# Supplementary Note: Sequence Changes in a Nanobody Against a Bacterial Cofactor-Biosynthesis Protein

The target was the bacterial dinitrogenase iron-molybdenum cofactor biosynthesis protein, possibly one domain of it.

Target sequence: MAYRMLITHIKKASNRRKMFPMRTALAIWNGRISPVFDVSRQILLLDIENGTIVAKSSQRLDEHDPVRRAARLSEMGVETLLCGAISKPLANLLTAYGIKIISFIAGNVEEVISAYLAGDLPNPAMIMPGCRIRCRKLRNWR

Starting nanobody sequence: QVQLVESGGGLVQAGGSLRLSCAASGSISNAEVMGWYRQAPGKQRELVAAIFGDDDTGYADSVKGRFTLSRDNAKNTVYLQMNSLKPEDTAVYYCNVMGSNQYWGQGTQVTVSS

In silico complex, binder last:
């Protein structure tokens, strides 16, 4: 079992580029990026092929436990998460699943999607207001 | 390391007002985002209102125009002014502060009778 799960994880990471479109998740609330991912409840999933959105779907994320939340995103096939504030323990769990995180984003969901597709995230203009230490890399992206 | 204590909850008639306070044991001036969440019986916790480091705010659609979120950095306190209260606002209200770490208060009960 453990060996098969490891092999499946390696194959999943390799085969995602070959078998599935790139899947990006946004944590959303009221048309905006949700302020705190750890307790966000709504996920917008984007399937992206060659820089074009080929599917959108909305999913609920009802799990509050960080381990279950991270597993849920992995089960959804998420490769990249765009979110607001996120705790270090949850970020570490997502990274362990191979999920790329672009965090401490604030703004309108459609504007964030447009910037992401243009390769313009992280973007200093979309950094969560008043975020200093954990946003330093985002401020220096460009 | 930061403790949050909510107060200001209670029983109020529909149409009434309450002001919730969340007092922090340490400075909140460096928090990336702070907010109020609520959990009604049999429901999941939901975000009611959030305030960012530059005092920009966001509200759930169900409370826009009735609730106002503010803060006083000198007192390390976040406030939720709740006006025109409705029975569906009945819930335990929790304060959340996200900075280097995430902190939750213990909650304060708000009950709105019809």
């Amino acid at each position: 079992m453990a060996y098969r799960m490891l092999i499946t994880h390696i194959k999943k990471a390799s085969n995602r580029r070959k078998m599935f479109p790139m899947r990006t998740a946004l944590a959303i609330w009221n048309g905006r990026i949700s302020p705190v991912f750890d307790v966000s409840r709504q996920i917008l999933l984007l399937d992206i092929e060659n820089g074009t959105i080929v599917a959108k779907s909305s999913q609920r994320l009802d799990e509050h436990d960080p381990v279950r939340r991270a597993a849920r995103l992995s089960e959804m096939g998420v490769e990249t998460l765009l979110c607001g504030a996120i705790s270090k323990p949850l970020a570490n769990l997502l990274t362990a699943y191979g999920i790329k995180i672009i965090s401490f984003i604030a703004g309108n969901v459609e504007e964030v999607i447009s910037a992401y597709l243009a390769g313009d995230l992280p973007n200093p203009a979309m950094i969560m207001p008043g975020c200093r230490i954990r946003c330093r890399k985002l401020r220096n992206w460009r | 390391q930061v403790q949050l204590v909510e107060s200001g909850g209670g029983l109020v008639q529909a149409g009434g007002s309450l002001r919730l306070s969340c007092a922090a044991s340490g400075s909140i001036s460096n928090a990336e985002v702070m907010g109020w969440y609520r959990q009604a019986p049999g429901k999941q916790r939901e975000l009611v209102a959030a305030i960012f480091g530059d005092d920009d705010t966001g509200y759930a659609d169900s409370v826009k125009g009735r609730f106002t979120l503010s803060r006083d950095n000198a007192k390390n306190t976040v406030y939720l002014q709740m006006n025109s209260l409705k029975p569906e606002d009945t819930a335990v209200y929790y304060c959340n502060v996200m900075g280097s770490n995430q902190y939750w208060g213990q909650g304060t009960q708000v009950t709105v009778s019809s």

Every structure and every binding outcome below was computed by a model; none was measured.

## CDR1, CDR2 and the CDR3 tip

The first variant was V33->P + T57->P + G58->M. In CDR1, V33 packed on target M128; in CDR2, T57 lightly touched target R32, and G58 brushed target W29 and R32. Against the parent sequence, this variant was predicted to lose on affinity by a wide margin. The model gave no trustworthy placement for the new residues. Proline restricts the backbone, so the two prolines may have disturbed their loops, but the mutations were not separated. The parent sequence was unchanged.

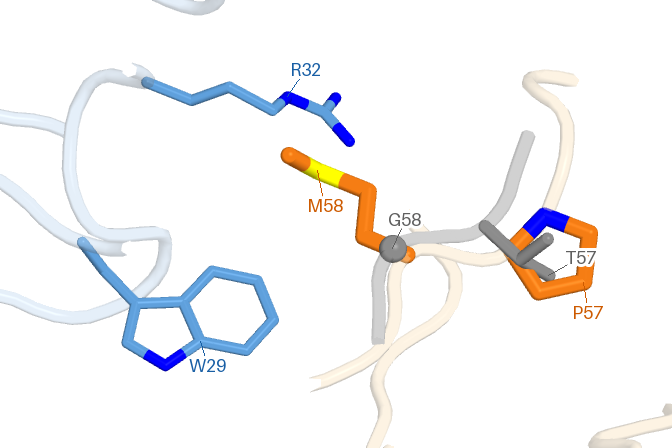
Close-up of G58->M and T57->P laid onto the parent pose, with old side chains gray, new ones orange and target residues W29 and R32 blue. Only one of the repeated predictions is pictured each time, with dashes for its possible hydrogen bonds; the text follows the consensus of the predictions, so the two can differ.

The next variant was Y59->V + S100->W + Q102->E. Y59, in CDR2, made a backbone hydrogen bond to target N30. In CDR3, S100 had no steady contact, while Q102 lightly touched target V36, D38 and V39. Under this variant, interaction with the target was predicted to be strongly disfavoured. No reliable pose was available to show new contacts. One plausible contributor was Q102->E, which would bring a negative charge towards the like-charged D38. The parent sequence stayed as it was.

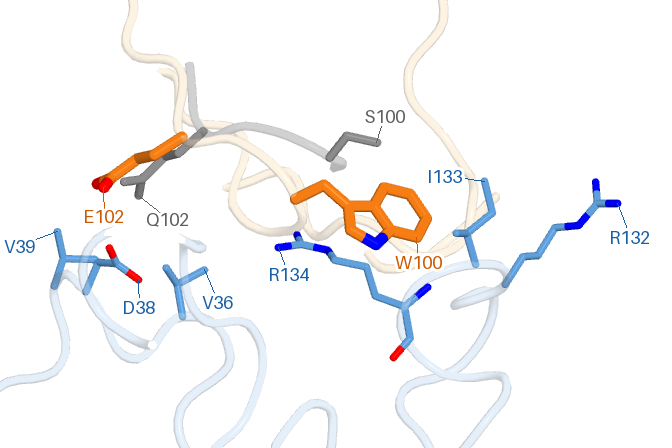
Close-up of S100->W and Q102->E laid onto the parent pose, near target residues V36, D38, V39, R132, I133 and R134.

A third variant combined E32->V + D56->F + T57->W. E32, in CDR1, packed on target F104 and C131; D56 and T57, in CDR2, each grazed target R32. The model predicted that this variant bound the target worse, and it was not adopted. V32 kept the contacts with F104 and C131 and added C135, and W57 packed on W29, I33, P35 and A106. F56, however, had no steady contact, and neighbouring D54 lost its packing on P129. The added hydrophobic surface evidently did not compensate, though the contacts do not show which mutation was responsible.

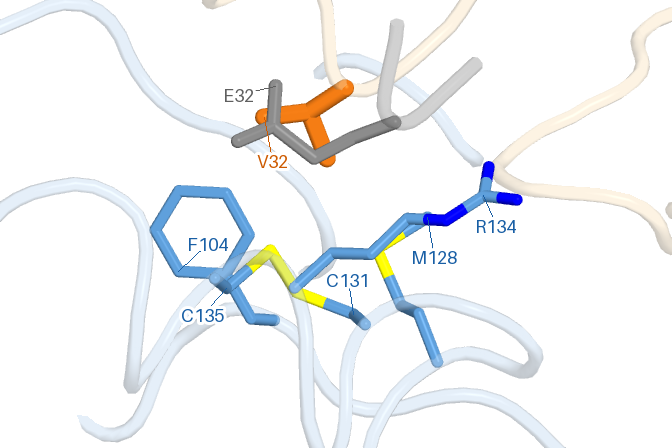
Close-up of E32->V, with target residues F104, M128, C131, R134 and C135.

## CDR1 and the CDR3 loop

The variant N30->D + G99->E + Q102->H followed. N30, in CDR1, had no steady contact. In CDR3, G99 made a backbone hydrogen bond to target R134, and Q102 brushed V36, D38 and V39. The grip of this variant on the target was predicted to loosen sharply, so the parent sequence was retained. The new residues could not be placed with confidence. An acidic residue near R134 might have seemed favourable on charge alone, so the result remains unexplained.

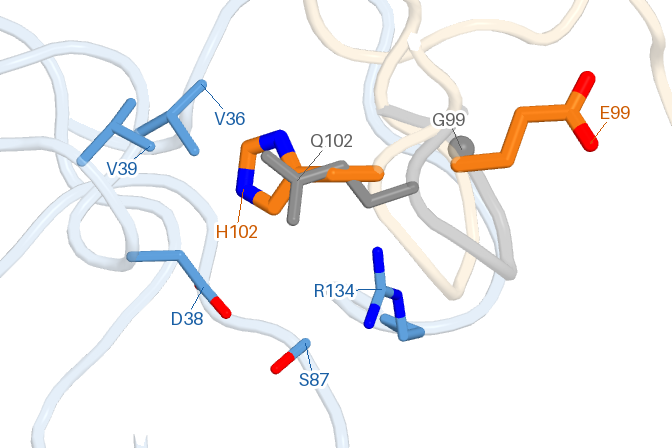
Close-up of Q102->H and G99->E laid onto the parent pose, near target residues V36, D38, V39, S87 and R134.

In S29->A + N30->S + M98->F, the two CDR1 residues began without steady contacts, whereas M98, in CDR3, packed on target V36, I86 and S87. Against the parent sequence, this variant was predicted to win on affinity by a large margin, and all its mutations were carried forward. F98 kept the contacts of M98 and added A85 and F104. S30 lightly touched G130, and T57 gained a backbone hydrogen bond to R32. The broad aromatic face of phenylalanine probably suited this largely hydrophobic patch, although the CDR1 mutations were not tested apart from it.

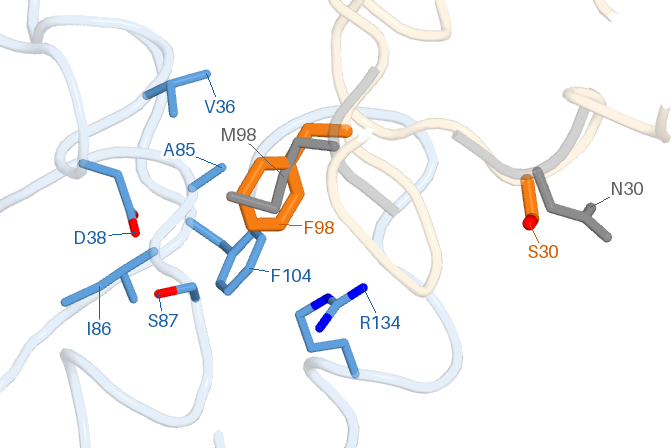
Close-up of M98->F and N30->S, with target residues V36, D38, A85, I86, S87, F104 and R134.

The variant G53->S + D56->E + Q102->A began from that new parent sequence. In CDR2, G53 lightly touched P129 and D56 formed a salt bridge with target R32; in CDR3, Q102 brushed V36 and D38. Under this variant, interaction with the target was predicted to be strongly disfavoured, and the parent sequence was kept. E56 preserved the salt bridge, but S53 and A102 had no steady contact. Elsewhere, E32 lost its packing on F104 and C131, and F52 lost P129. A new salt bridge from framework E46 to R41 did not offset the change. The lost packing may have contributed, but its cause was not isolated.

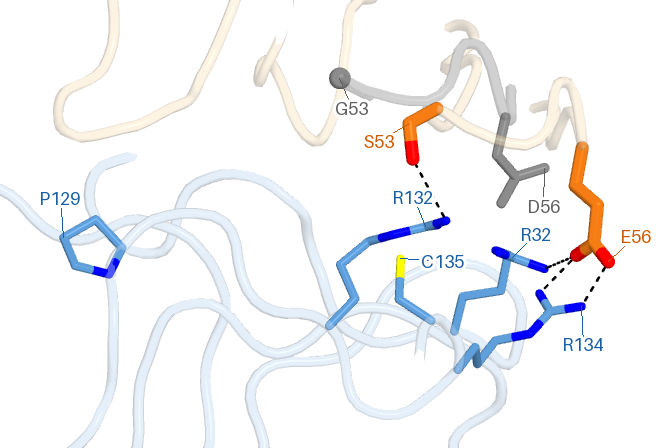
Close-up of D56->E and G53->S, with target residues R32, P129, R132, R134 and C135.

## The hydrophobic contacts of V33 and F98

The variant V33->R + Y59->W + F98->W + G99->R altered both loops. V33 packed on M128, Y59 made its backbone hydrogen bond to N30, F98 packed on V36, A85, I86, S87 and F104, and G99 made a backbone hydrogen bond to R134. By prediction, this variant bound the target far worse, and the parent sequence remained in place. The model offered no dependable pose. Arginine at 33 would put a charge beside hydrophobic M128, while arginine at 99 would approach the like-charged R134; either could have been unfavourable.

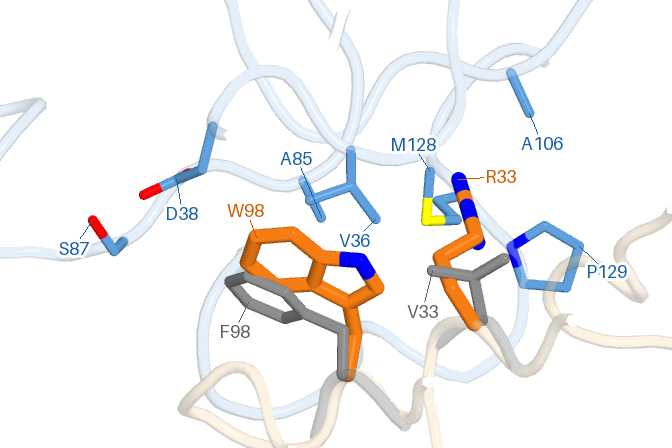
Close-up of F98->W and V33->R laid onto the parent pose, near target residues V36, D38, A85, S87, A106, M128 and P129.

Next came S30->H + N96->F + Q102->Y. S30 lightly touched G130 from CDR1; in CDR3, N96 brushed V36, and Q102 brushed V36 and D38. The grip of this variant on the target was predicted to loosen greatly, and its mutations were not carried forward. No confident arrangement of the new residues emerged. All the replacements were larger, so crowding was possible, but the contacts could not confirm it.

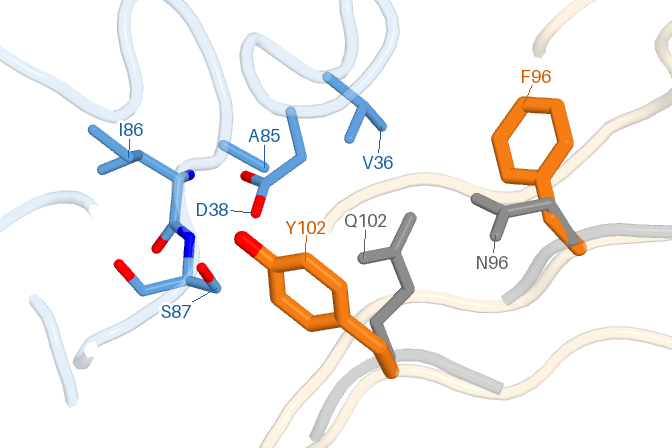
Close-up of Q102->Y and N96->F laid onto the parent pose, near target residues V36, D38, A85, I86 and S87.

The variant S30->N + F98->G + S100->Y + N101->I again changed the CDR3 hydrophobic contact. S30 brushed G130, F98 packed on V36, A85, I86, S87 and F104, S100 made a backbone hydrogen bond to R134, and N101 lightly touched R134. Against the parent sequence, this variant was predicted to lose heavily on affinity, and it was set aside. G98 only brushed V36 and A85. Y100 packed on K88, F104 and R134 and made a backbone-to-backbone hydrogen bond with K88, but the E32 salt bridge and G99 hydrogen bond to R134 disappeared. Glycine's missing side chain probably cost important hydrophobic contact, though other mutations were present.

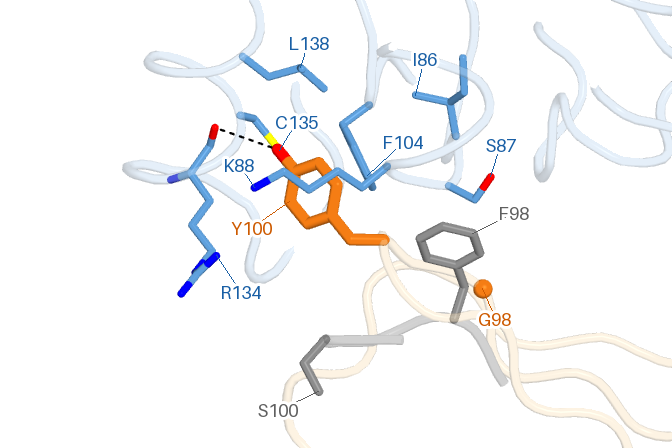
Close-up of F98->G and S100->Y, with target residues I86, S87, K88, F104, R134, C135 and L138.

## Position 32 and the CDR2 edge

In E32->H + G58->M + Y59->N, parent residue E32 packed on F104, M128 and C131 and formed a salt bridge with R134. G58 lightly touched W29 and R32, and Y59 made a backbone hydrogen bond to N30. Under this variant, interaction with the target was predicted to be essentially unaffected, and the parent sequence was kept. H32 retained the packing and bonded through its side chain to the backbone of P129. M58 packed on W29, R32 and P35, but N59 only brushed W29 and N30. These gains may have balanced the lost salt bridge and backbone bonds.

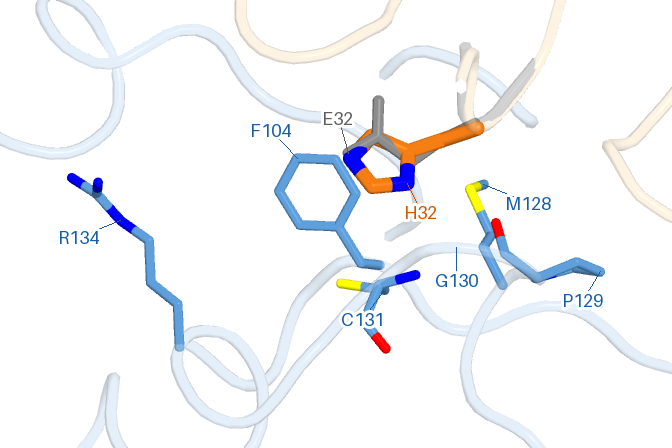
Close-up of E32->H, with target residues F104, M128, P129, G130, C131 and R134.

The variant E32->I + D56->E + G58->E + N101->D involved the same E32 contacts. D56 formed a salt bridge with R32, G58 brushed W29 and R32, and N101 brushed R134. The model predicted that this variant bound the target better, and all its mutations entered the parent sequence. I32 kept the packing on F104, M128 and C131 without the salt bridge to R134. E56 lost steady contact, while E58 packed on W29 and R32 and formed a salt bridge with R32. Opposite charges made E58 a plausible contributor, but the gain belonged to the combination.

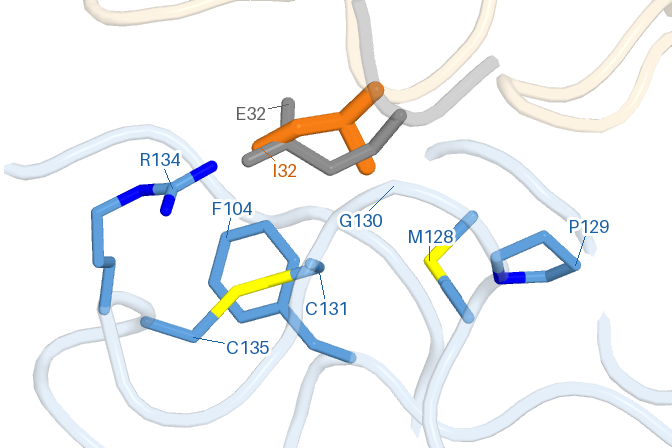
Close-up of E32->I, with target residues F104, M128, P129, G130, C131, R134 and C135.

The next variant was I32->V + D54->S + G99->T. I32 packed on F104, M128 and C131, D54 packed on P129 from CDR2, and G99 had no steady contact. The variant's grip on the target was predicted to tighten, and these mutations were also carried forward. V32 packed on F104, M128 and C135; S54 kept its contact with P129 and added a backbone-to-backbone hydrogen bond; T99 brushed R134 and L138. Removing the charge at 54 may have suited the contact with P129, but no single mutation could be credited.

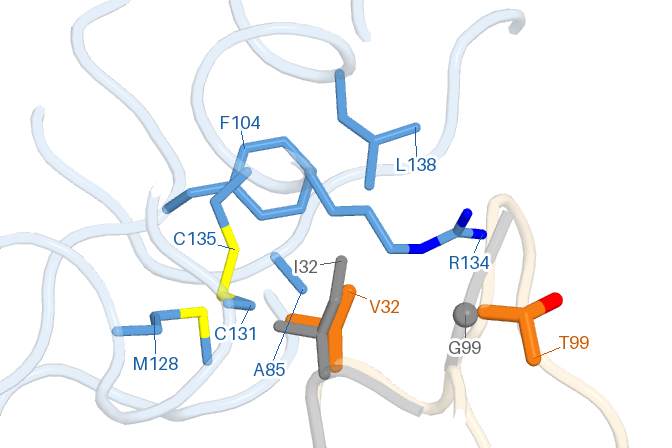
Close-up of I32->V and G99->T, with target residues A85, F104, M128, C131, R134, C135 and L138.

## Charge and hydrophobic fit across the loops

In V33->E + E58->G + F98->Y, V33 packed on M128, E58 packed on W29 and R32 with a salt bridge to R32, and F98 packed on V36, A85, I86, S87 and F104. Against the parent sequence, this variant was predicted to lose on affinity by a wide margin, so it was not adopted. Its pose was too uncertain to define new contacts. A charge at 33 and an added hydroxyl at 98 would both place polarity against hydrophobic surfaces, a possible explanation.

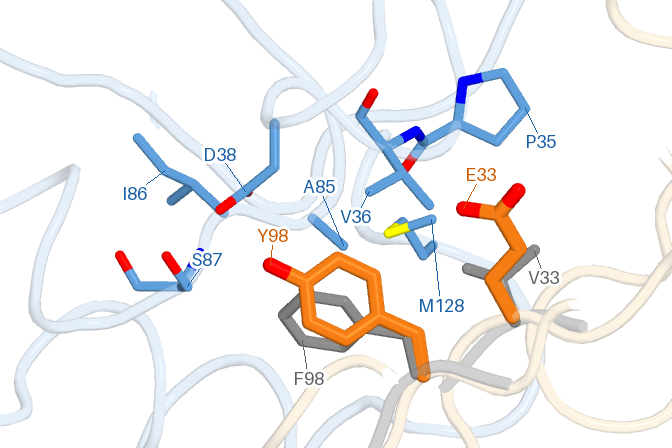
Close-up of F98->Y and V33->E laid onto the parent pose, near target residues P35, V36, D38, A85, I86, S87 and M128.

The variant V32->E + E58->I + T99->Y + Q102->M followed. V32 packed on F104, M128 and C135; E58 had the contacts just described; T99 brushed R134 and L138; and Q102 brushed V36, D38 and V39. Under this variant, interaction with the target was predicted to be disfavoured, and the parent sequence stayed in place. E32 packed on F104 and regained a salt bridge with R134. I58 still packed on W29 and R32 but could not form a salt bridge. Y99 had no steady contact, while M102 packed on D38 and V39. Lost hydrophobic contact at 32 may have mattered, alongside the other changes.

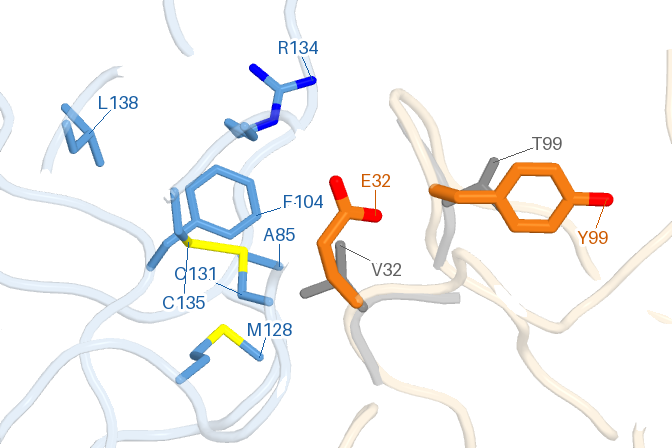
Close-up of V32->E and T99->Y, with target residues A85, F104, M128, C131, R134, C135 and L138.

In G53->S + S54->N + T99->Y, G53 and S54 both made backbone-to-backbone hydrogen bonds with P129, S54 also packed on it, and T99 brushed R134 and L138. The model predicted that this variant bound the target about as well as the parent sequence, which was retained. S53 bonded through its side chain to the backbone of P129 and G130, N54 packed on both residues, and Y99 kept the light touches of T99. Small polar side chains apparently could exchange one set of contacts for another here.

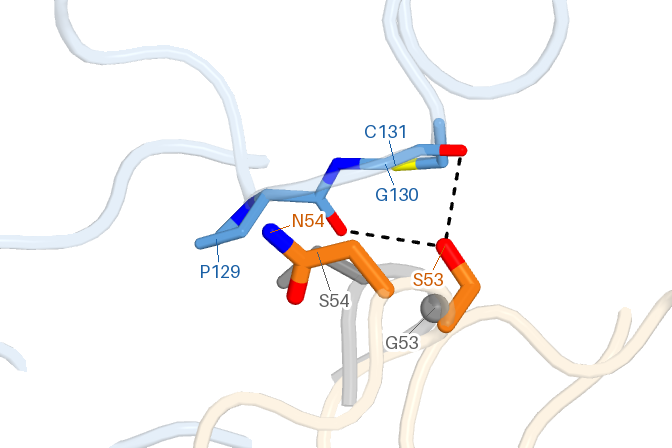
Close-up of G53->S and S54->N, with target residues P129, G130 and C131.

The variant S30->G + F52->L + F98->L changed all three loops. S30 made a backbone hydrogen bond to R134, F52 packed on A106, M128 and P129, and F98 packed on V36, A85, I86, S87 and F104. The variant's grip on the target was predicted to loosen sharply, leaving the parent sequence unchanged. G30 only brushed R134. L52 packed on P35, M128 and P129, but L98 packed only on A85 and I86, and S54 lost its contacts with P129. Leucine lacks an aromatic ring, which may explain the narrower contact at 98, although the mutations were not isolated.

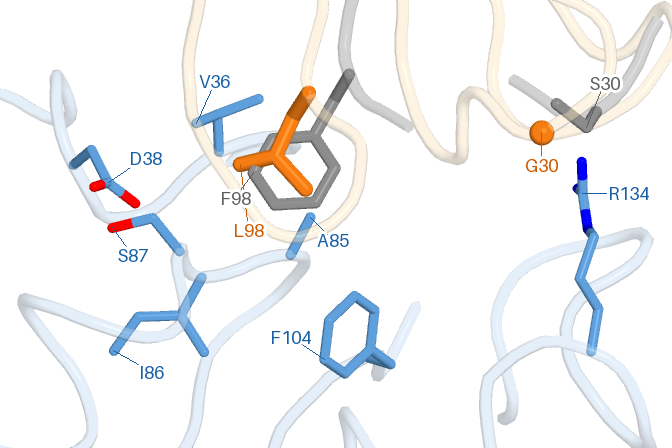
Close-up of F98->L and S30->G, with target residues V36, D38, A85, I86, S87, F104 and R134.

In V33->T + A50->L + E58->D + D101->W, V33 packed on M128, A50 packed on P35 from CDR2, E58 packed on W29 and R32 with its salt bridge to R32, and D101 lay near the like-charged D38. Against the parent sequence, this variant was predicted to lose heavily on affinity, and it was discarded. No convincing pose was available. D58 kept the negative charge on a shorter side chain, so charge alone did not secure a good prediction; the source of the loss remained unclear.

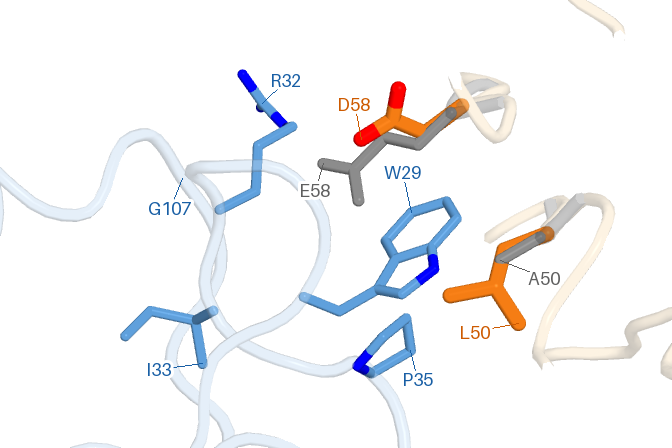
Close-up of E58->D and A50->L laid onto the parent pose, near target residues W29, R32, I33, P35 and G107.

The variant V32->I + G53->A + E58->R started from V32 packed on F104, M128 and C135, G53 bonded backbone-to-backbone with P129, and E58 packed on W29 and R32 with its salt bridge. Under this variant, interaction with the target was predicted to be essentially unaffected, and the parent sequence was kept. I32 extended its packing to C131, R134 and L138. A53 kept the backbone bond and packed on G130. R58 still packed on W29 and R32, despite its charge matching that of R32. The wider packing may have offset the lost salt bridge.

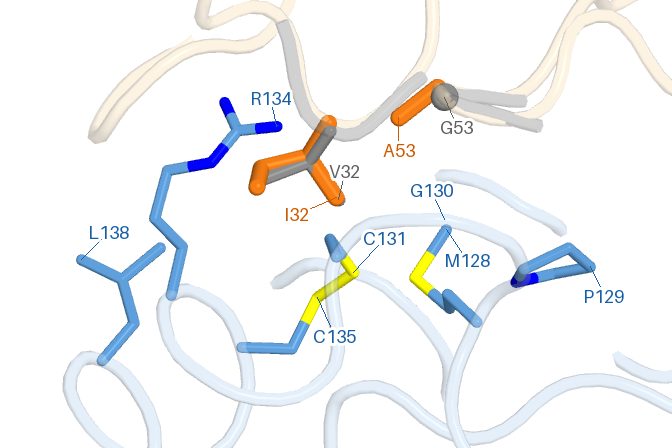
Close-up of V32->I and G53->A, with target residues M128, P129, G130, C131, R134, C135 and L138.

## The resulting interface

The overall best design was therefore the parent sequence established by I32->V + D54->S + G99->T, together with the mutations carried forward earlier. It was predicted to bind far better than the starting nanobody.

Final nanobody sequence: QVQLVESGGGLVQAGGSLRLSCAASGSIASAVVMGWYRQAPGKQRELVAAIFGSDETEYADSVKGRFTLSRDNAKNTVYLQMNSLKPEDTAVYYCNVFTSDQYWGQGTQVTVSS

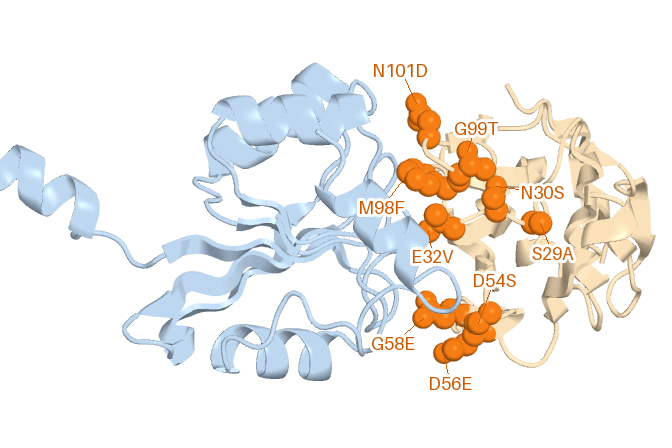
The whole final complex, with the target pale blue, the binder pale orange and the side chains that differ from the start shown as orange spheres.

## What this target wants from a binder

The predictions favor an aromatic, nonpolar side chain at position 98, where phenylalanine covers target V36, A85, I86, S87 and F104. Tryptophan, tyrosine, leucine and glycine all appeared in much weaker variants, though always with other mutations. Position 33 favors valine against M128; proline, arginine, glutamate and threonine each accompanied a large predicted loss.

Position 32 favors compact hydrophobic packing near F104 and M128. Valine and isoleucine both occurred in strong designs, but histidine was tolerated, and valine also appeared in a weaker combination. A salt bridge to R134 was not sufficient by itself.

In CDR2, F52 and A50 supply hydrophobic contacts, and their tested replacements came only in much weaker combinations. Small residues at 53 and 54 suit the approach to P129, although serine at 53 had mixed outcomes. Glutamate at 58 can pair with R32, but the tie with arginine there argues against treating that salt bridge as essential.

The safest course is to preserve Q102, whose tested replacements all accompanied predicted losses, and to avoid placing charge at 33 or trimming the aromatic surface at 98. Because most mutations were tested together, these remain preferences drawn from predictions, not isolated rules.